# Substitutions in an antibody Fv against 6-pyruvoyl tetrahydrobiopterin synthase

The binder covered a surface of helices and adjoining loops on 6-pyruvoyl tetrahydrobiopterin synthase from Ditrysia, where charged and polar side chains lay among nonpolar ones. All structures and binding effects described here were computed, and none was measured.

Target sequence: MSSLPIVSIIRRETFSSAHRLHSPFLSDEENKKVYGKCNNPNGHGHNYVVLVTVKGPVDPQTGMVMNITDLKKYIKTAILEPLDHKNLDNDVPYFKTMASTTENVAIYVWDQLQRIMEKPQLLHEVKILETEKNHVVYRGGNTYSRKKPDSSCHRSHVSHEVSSDSD

Starting Fv: VH: QITLKESGPTLVKPTQTLTLTCTFSGFSLSTSLISLSWIRQPPGKALEWLASILAEDIKSNNPSLKSRLTVTKDTSKNQVVLTMTNMDPVDTATYYCARGDLLFSLSLEIDVWGQGTLVTVSS VL: DIQMTQSPSSLSTSVGDRVTITCRASQGVNYFLAWYQQKPGKAPKLLIYATKNLYSGVASRFSGSGSGTDFTFTISSLQPEDVATYFCQQDLGLSLTFGQGTKLEIK

Co-folded model of the target and the binder:
């Protein structure tokens, strides 16, 4: 039995979208306070960078984890077609009830790739650069269960769980 | 406004090849976030997925049938074609063409179904 | 291959009753699960997508929940027009699998 090396491959793409940060769960005043200038009703835009990481064993016959052309097609279908040159809040049904934060864009992209990839288990990471300075990384997995009763207790002591939440 | 219609033979002899065409209107497979699937239902039995095709020629076939199935598309004619080889009486079923809208999900959630066509395989 | 096991296979109950149908996947499918209604001689209709979201035009008495491997479909108050067969369907990895169906009748 031979062991196969595990390798990650990463493909970088860019897309441009407009949006407004607005939560249907907050009052207009709360939205303005929480999101500041990002709550402007006319919206604003970003040139997003998305980095998709696929990780798995190198196939000894092909020398690949995944054919790069297949990864390119997955990214085009799952990310570029639905998001590029779109208003996230108006053109993407997912964001009609979800604030279009970079965190939620990363979760959306992860879920879309999971649905169409032949081997969804190879998806390792989605990284989104909203700006040069603002990055979000999502790897699927655990959700966070919020504990009542201490409002002074912050996230430093709680494991984060995501993706399996049925919301 | 979205329509799907299955066409092809309704009677096929054992060992023959079945070719079914799904003709659609109200959307495009080449420029939209749409999947098209072939699904069959034997009389009185459960639905069985056969194959799907998306943009960029992303395809998937039911693994138990994959040696028998070919799915192709002709975007100039708004058609998707299923070919299934070596037909047998157990393949008698209603064959559906079905659409999934990727804006809600890039998955095979089927939001529009064709009326279906009954294909009988017998001598 | 992901197999979907639906329970019960048939159910007979009264108008106004709460109906619950369950679906179990042989491996995790995240929330990529849909529910369909099929009346005799007709193609299925989508009711619920992505576990819990009502499709356009679907009555609010229908709901879905669950995640991973265990999913539930509920009709909060059964109406006469809800007599049909109900199917779950997973769609992880562009690979569809349907449950065997639950035949719902009014006694």
């Amino acid at each position: 039995m031979s062991s196969l090396p595990i390798v990650s491959i990463i493909r970088r793409e860019t897309f441009s979208s407009a949006h407004r940060l607005h939560s249907p769960f907050l009052s207009d005043e709360e939205n303005k306070k929480v999101y500041g200038k990002c709550n402007n009703p006319n919206g604003h835009g970003h040139n997003y960078v998305v980095l998709v990481t696929v990780k798995g064993p190198v196939d000894p016959q092909t020398g690949m984890v995944m054919n790069i052309t297949d990864l390119k097609k997955y990214i085009k279908t799952a990310i570029l077609e639905p998001l590029d040159h779109k208003n996230l809040d108006n053109d993407v049904p997912y964001f009609k009830t979800m604030a279009s934060t970079t965190e939620n864009v990363a979760i959306y992209v992860w879920d879309q790739l999971q649905r169409i990839m032949e081997k969804p288990q190879l998806l390792h990471e989605v990284k989104i650069l909203e700006t040069e300075k603002n990055h979000v990384v999502y790897r699927g997995g655990n959700t966070y269960s919020r504990k009542k009763p201490d409002s002074s207790c912050h996230r430093s002591h709680v494991s984060h769980e995501v993706s399996s939440d049925s919301d | 406004q979205i329509t799907l219609k299955e066409s092809g033979p309704t009677l096929v002899k054992p060992t023959q090849t079945l070719t079914l065409t799904c003709t659609f209107s109200g959307f495009s497979l080449s420029t939209s976030l749409i999947s098209l699937s072939w699904i069959r239902q034997p009389p009185g039995k459960a639905l069985e997925w056969l194959a799907s095709i998306l943009a960029e020629d992303i395809k998937s076939n039911n693994p138990s049938l994959k040696s028998r199935l070919t799915v192709t598309k002709d975007t100039s004619k708004n058609q998707v074609v299923l070919t299934m080889t070596n037909m047998d009486p157990v393949d008698t079923a209603t064959y559906y063409c079905a659409r999934g809208d990727l804006l809600f999900s890039l998955s095979l959630e089927i939001d529009v179904w064709g009326q279906g066509t009954l294909v009988t395989v017998s001598s | 291959d992901i197999q979907m096991t639906q329970s019960p296979s048939s159910l007979s109950t009264s108008v106004g009753d709460r109906v619950t149908i369950t679906c179990r996947a042989s491996q995790g499918v995240n929330y990529f699960l849909a529910w369909y209604q099929q009346k005799p001689g007709k193609a299925p209709k989508l009711l619920i997508y992505a576990t819990k979201n009502l499709y356009s035009g679907v009555a609010s008495r229908f709901s879905g929940s669950g995640s991973g491997t265990d999913f539930t479909f509920t009709i909060s108050s059964l109406q006469p027009e809800d007599v049909a067969t109900y199917f779950c369907q997973q769609d992880l990895g562009l690979s569809l699998t349907f449950g065997q169906g639950t035949k719902l009748e009014i006694k």

Numbering is sequential along each chain and follows no antibody scheme. At the start, heavy-chain CDR-H1 and CDR-H2 met the target between K73 and P82 and at I116, while CDR-H3 reached target P93, Q112 and R115. The light chain lay over the target from D111 to P120.

## Heavy-chain S107E

Heavy-chain S107E left predicted affinity about the same, and the starting design remained the running best. Like serine, glutamate at this CDR-H3 position only grazed target R115, forming no salt bridge despite their opposite charges. Heavy-chain L54 also lost contact with target I116.

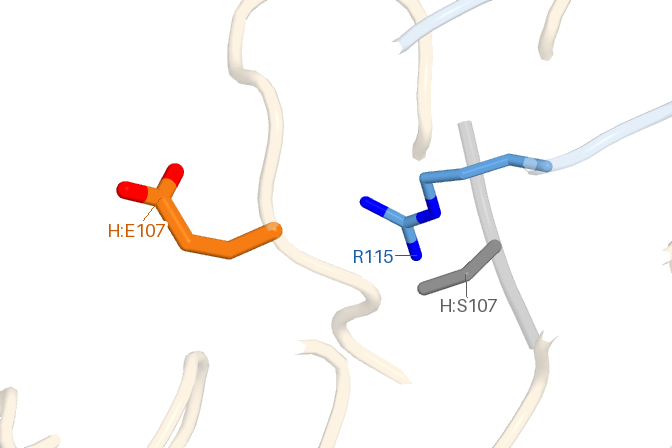
Heavy-chain S107E is shown by target R115, with the old side chain in gray overlaid on the new pose, the new one in orange and the target in blue. Only one of the repeated predictions is pictured each time, with dashes for its possible hydrogen bonds; the text goes by what most predictions agree on, which may be fewer bonds.

## Heavy-chain L33S + light-chain G93I

Computed binding went down sharply with heavy-chain L33S + light-chain G93I, and the variant could not be placed reliably. In CDR-H1, L33 had rested on target P82, and in CDR-L3, G93 had made backbone-to-backbone hydrogen bonds with target Q114 and R115. Serine may have given up useful packing, or isoleucine may have crowded the paired backbones.

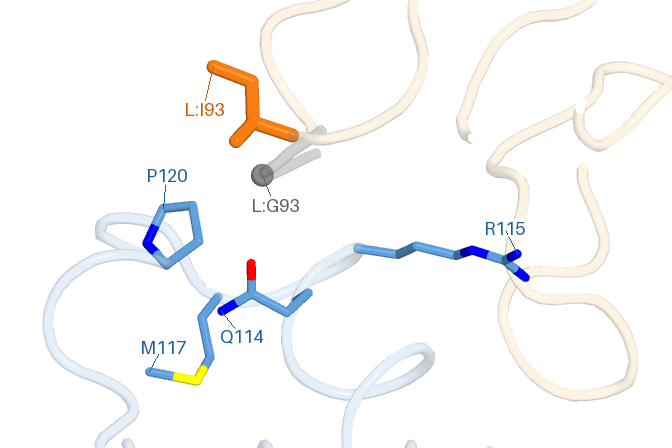
Light-chain G93I is overlaid on the earlier pose beside target Q114, R115, M117 and P120.

## Light-chain K52S + D91G

Predicted affinity was higher with light-chain K52S + D91G, which became the running best. In CDR-L2, K52 had lacked a stable contact, whereas serine hydrogen-bonded to the backbone of target R146. CDR-L3 position 91 only brushed target R115 before and after. The pose shifted, and light-chain Y31 and T51 gained packing against target R146. Removing a positive charge near this basic loop may have helped, although neither substitution was tested alone.

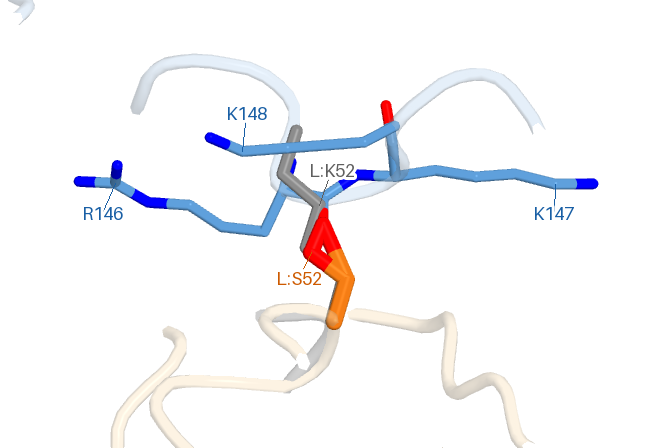
Light-chain K52S appears with target R146, K147 and K148, the old binder overlaid on the new pose.

## Light-chain N30G

Light-chain N30G was expected to reduce affinity and was not kept. The CDR-L1 asparagine had lightly touched target D111 and T143, while glycine held no steady contact. Those small contacts may have mattered, or glycine may have loosened the loop.

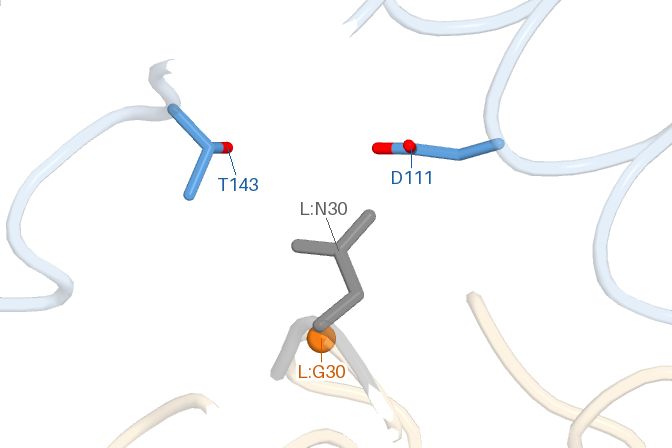
Light-chain N30G is shown with target D111 and T143.

## Heavy-chain L106P

Computed binding hardly moved with heavy-chain L106P, so the running best stood. This CDR-H3 position went from a glancing contact with target R115 to a backbone hydrogen bond with it, without evident benefit.

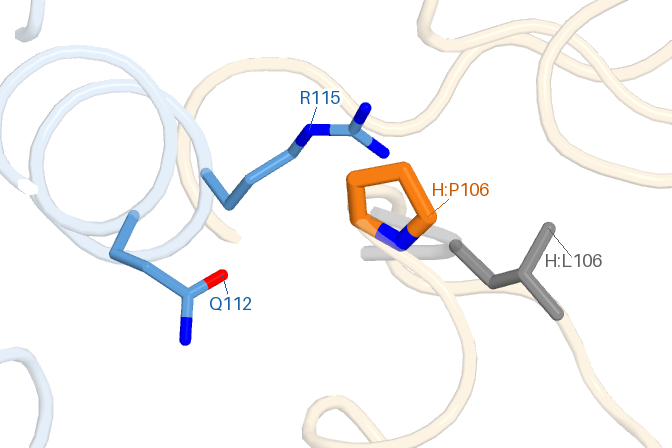
Heavy-chain L106P is shown with target Q112 and R115.

## Heavy-chain S107A + light-chain Y31F

Heavy-chain S107A + light-chain Y31F had lower predicted affinity and was set aside. In CDR-L1, Y31 had hydrogen-bonded to target D111 and packed against target D111, T143 and R146. Phenylalanine, which lacks the hydroxyl, kept none of this, and light-chain T51 also lost target R146. Heavy-chain position 107 stayed marginal, while heavy-chain E109 gained a salt bridge to target R115. The missing hydroxyl was a plausible cause, but its effect was not isolated.

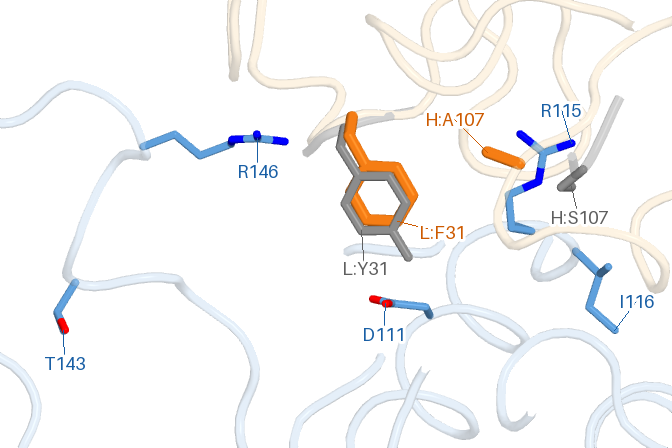
Light-chain Y31F + heavy-chain S107A is shown with target D111, R115, I116, T143 and R146.

## Heavy-chain S105E

Heavy-chain S105E was expected to enhance affinity and joined the running best. Both residues at this CDR-H3 position made a backbone hydrogen bond to target R115, so the contacts did not explain the gain. A negative charge may have suited the nearby target R115 and R146.

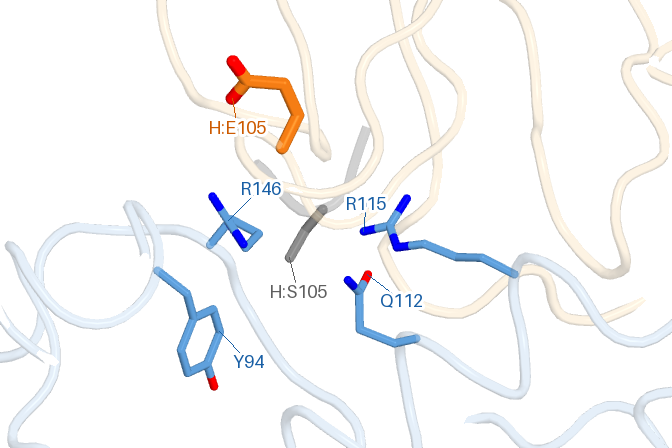
Heavy-chain S105E is shown among target Y94, Q112, R115 and R146.

## Heavy-chain E109I + light-chain L94Y

Predicted affinity was far lower for heavy-chain E109I + light-chain L94Y, which yielded no dependable pose. In CDR-L3, L94 had paired its backbone with that of target R115 and packed against target I116, where tyrosine may have been too bulky. In CDR-H3, E109 had no stable contact, but losing its charge could also have contributed.

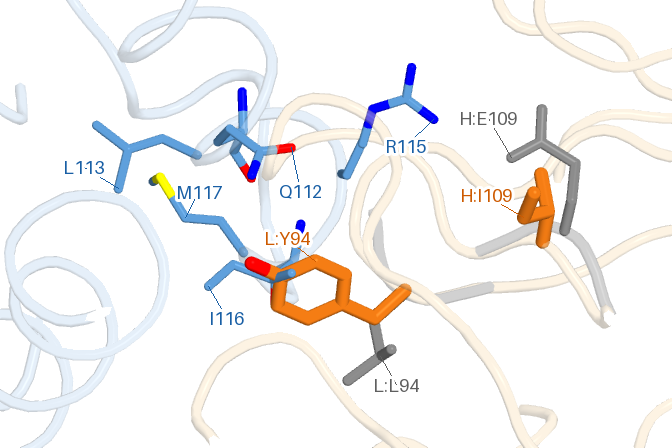
Light-chain L94Y + heavy-chain E109I is overlaid on the earlier pose near target Q112, R115 and I116.

## Heavy-chain L108Y

With heavy-chain L108Y, computed binding went down, and leucine was retained. The CDR-H3 leucine had only skimmed target R115, whereas tyrosine packed against target R115 and I116. The added contact did not explain the loss, though burying a larger, more polar side chain may have carried a cost.

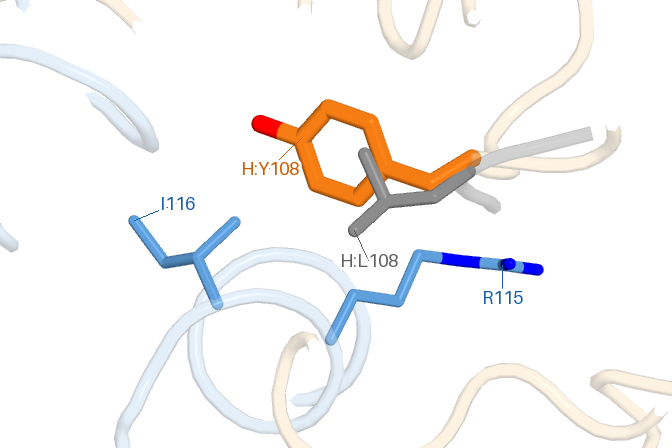
Heavy-chain L108Y is shown with target R115 and I116.

## Heavy-chain E105L + L106P

Heavy-chain E105L + L106P was expected to reduce affinity and was dropped. Both positions lost the backbone hydrogen bonds to target R115 that they made in the running best. The new leucine lay against target Y94, Y108 and Q112, and proline had no lasting contact. Because L106P had been neutral earlier, replacing the glutamate seemed the likelier cause, though that comparison used a different background.

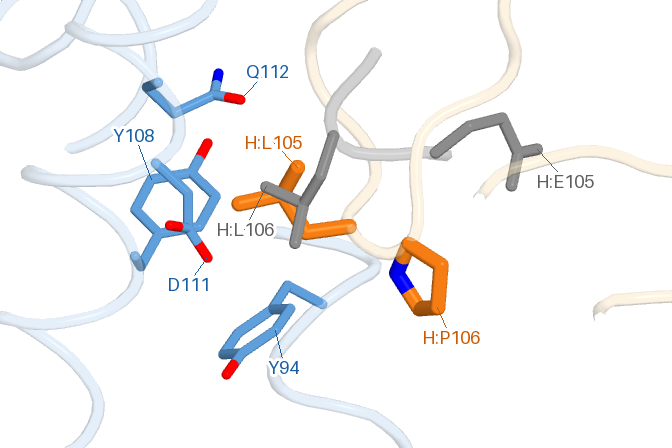
Heavy-chain E105L + L106P appears with target Y94, Y108, D111 and Q112, the old binder overlaid on the new pose.

## Heavy-chain L33M

Predicted affinity was essentially unchanged by heavy-chain L33M, which was not adopted. Leucine had packed against target T77, E81 and P82, while methionine reached target T77, A78, Q112 and I116. Heavy-chain S32 picked up target T77 and E81, suggesting an even exchange of packing.

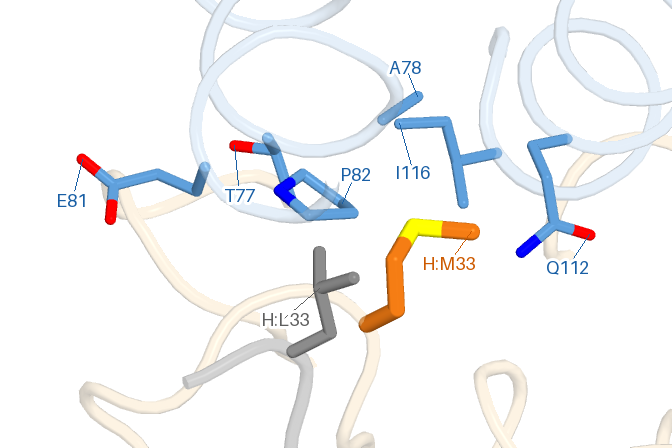
Heavy-chain L33M is shown with target T77, A78, E81, P82, Q112 and I116.

## Heavy-chain F104Q + L106T

Computed binding went up with heavy-chain F104Q + L106T, making this variant the running best. In CDR-H3, F104 had packed against target P93, which glutamine only grazed, and position 106 lost its backbone hydrogen bond to target R115. These losses did not account for the gain. Polar side chains may have suited a partly exposed loop, but neither substitution could be credited alone.

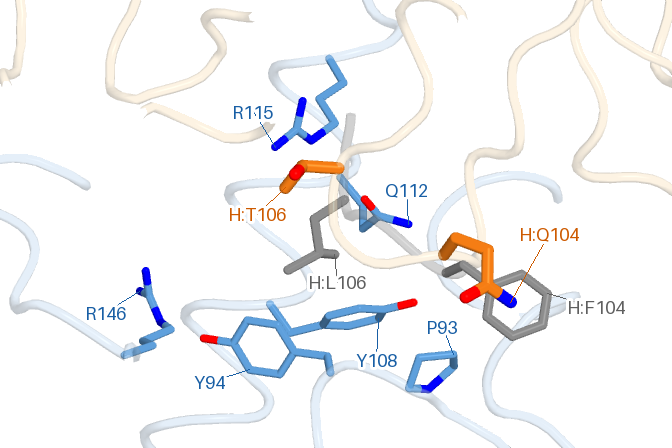
Heavy-chain F104Q + L106T is shown with target P93, Y94, Q112 and R115.

## Heavy-chain T31R

Heavy-chain T31R left computed binding about level and was not carried forward. Neither side chain at this CDR-H1 position engaged the target steadily.

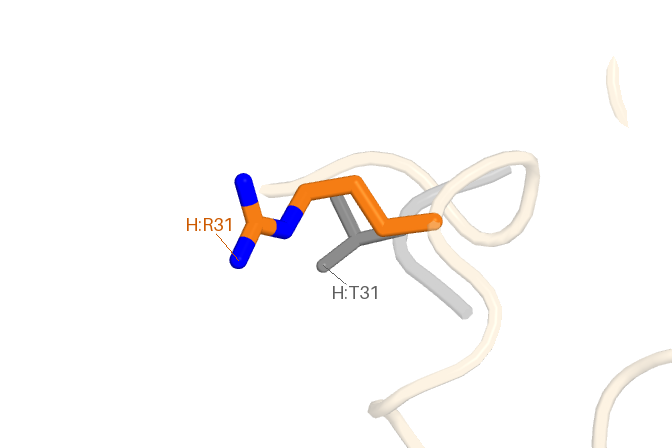
Heavy-chain T31R is shown with no target residue near enough to draw.

## Light-chain G93W

Light-chain G93W was expected to reduce affinity greatly, and no reliable pose emerged. Glycine had hydrogen-bonded to the backbone of target Q114 and R115. This lone substitution suggested that the pairing left no room for a large side chain, or needed a backbone shape that glycine adopts easily.

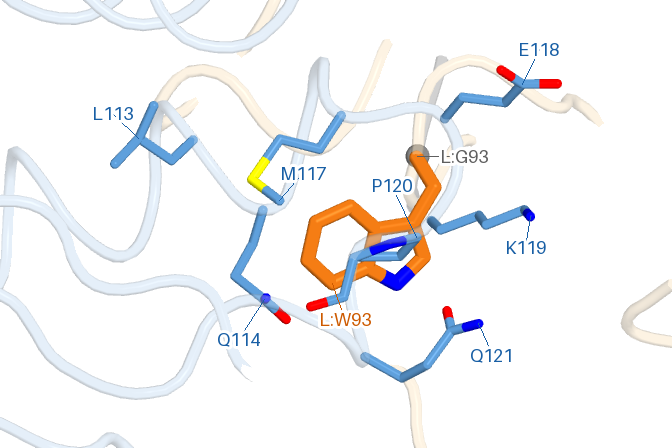
Light-chain G93W is overlaid on the earlier pose near target Q114, M117, E118 and P120.

## Heavy-chain L103M + light-chain L94E

For heavy-chain L103M + light-chain L94E, computed binding went down steeply and the pose was uncertain. In CDR-H3, L103 had packed against target P82 and P93. Light-chain L94 had bonded to the backbone of target R115 and covered target I116, a poor partner for a charge. Glutamate was the more drastic change, though methionine could not be ruled out.

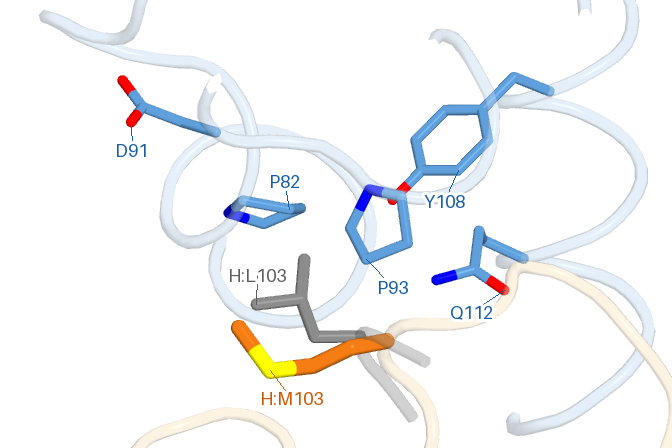
Heavy-chain L103M is overlaid on the earlier pose near target P82, D91, P93, Y108 and Q112.

## Heavy-chain E105L + light-chain G93N

Heavy-chain E105L + light-chain G93N had much lower predicted affinity, leaving the running best in place. Asparagine traded glycine's backbone pairing with target Q114 and R115 for a hydrogen bond to the target E118 backbone and packing against target P120. Heavy-chain position 105 exchanged packing against target Y94 for a backbone hydrogen bond to target R115.

The pose shifted, and heavy-chain L102 and S107 also gained backbone hydrogen bonds to target R115. However, heavy-chain L102 lost its hold on target Q112, and heavy-chain L54 left target I116. Both substitutions may have contributed, given the earlier variants at these positions.

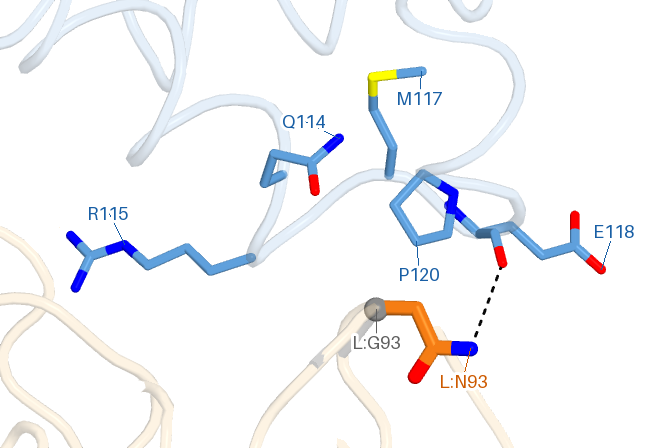
Light-chain G93N appears with target Q114, R115, E118 and P120, the old binder overlaid on the new pose.

## Heavy-chain F104Q + S105E + L106T with light-chain K52S + D91G

The overall best design carried these substitutions. Its predicted affinity was far higher than that of the starting design, and its interface was modelled with moderate confidence.

Final Fv: VH: QITLKESGPTLVKPTQTLTLTCTFSGFSLSTSLISLSWIRQPPGKALEWLASILAEDIKSNNPSLKSRLTVTKDTSKNQVVLTMTNMDPVDTATYYCARGDLLQETSLEIDVWGQGTLVTVSS VL: DIQMTQSPSSLSTSVGDRVTITCRASQGVNYFLAWYQQKPGKAPKLLIYATSNLYSGVASRFSGSGSGTDFTFTISSLQPEDVATYFCQQGLGLSLTFGQGTKLEIK

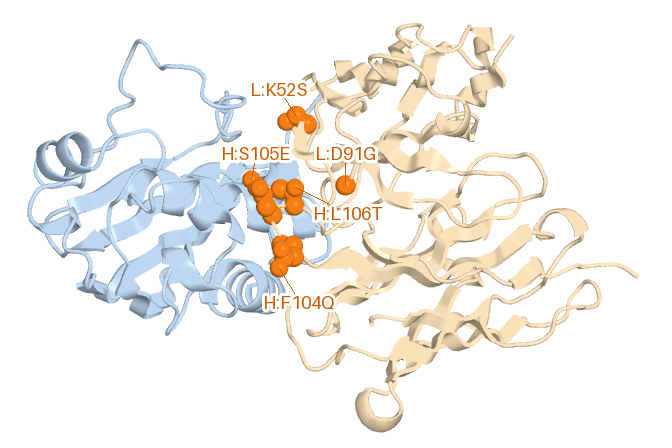
The whole final complex shows the target in pale blue, the binder in pale orange and the substituted side chains as orange spheres.

The predictions favored keeping CDR-L3 paired with the backbone of target Q114 and R115, with glycine at light-chain 93 and leucine at light-chain 94 against target I116. They also favored light-chain N30 and the hydroxyl-bearing Y31 beside target D111. Heavy-chain L33 and L103 supplied nonpolar packing around target P82, with methionine tolerated at position 33. Heavy-chain L54, I58 and L102 and light-chain F32 and L92 also packed against the target, and heavy-chain E56 formed a salt bridge with target K76, but these were never varied.

Predicted gains came with small residues at light-chain 52 and 91 together, glutamate at heavy-chain 105, and polar residues at heavy-chain 104 and 106 together. The predictions disfavored tyrosine at heavy-chain 108, despite its added packing, and most strongly disfavored every variant that replaced light-chain G93 or L94.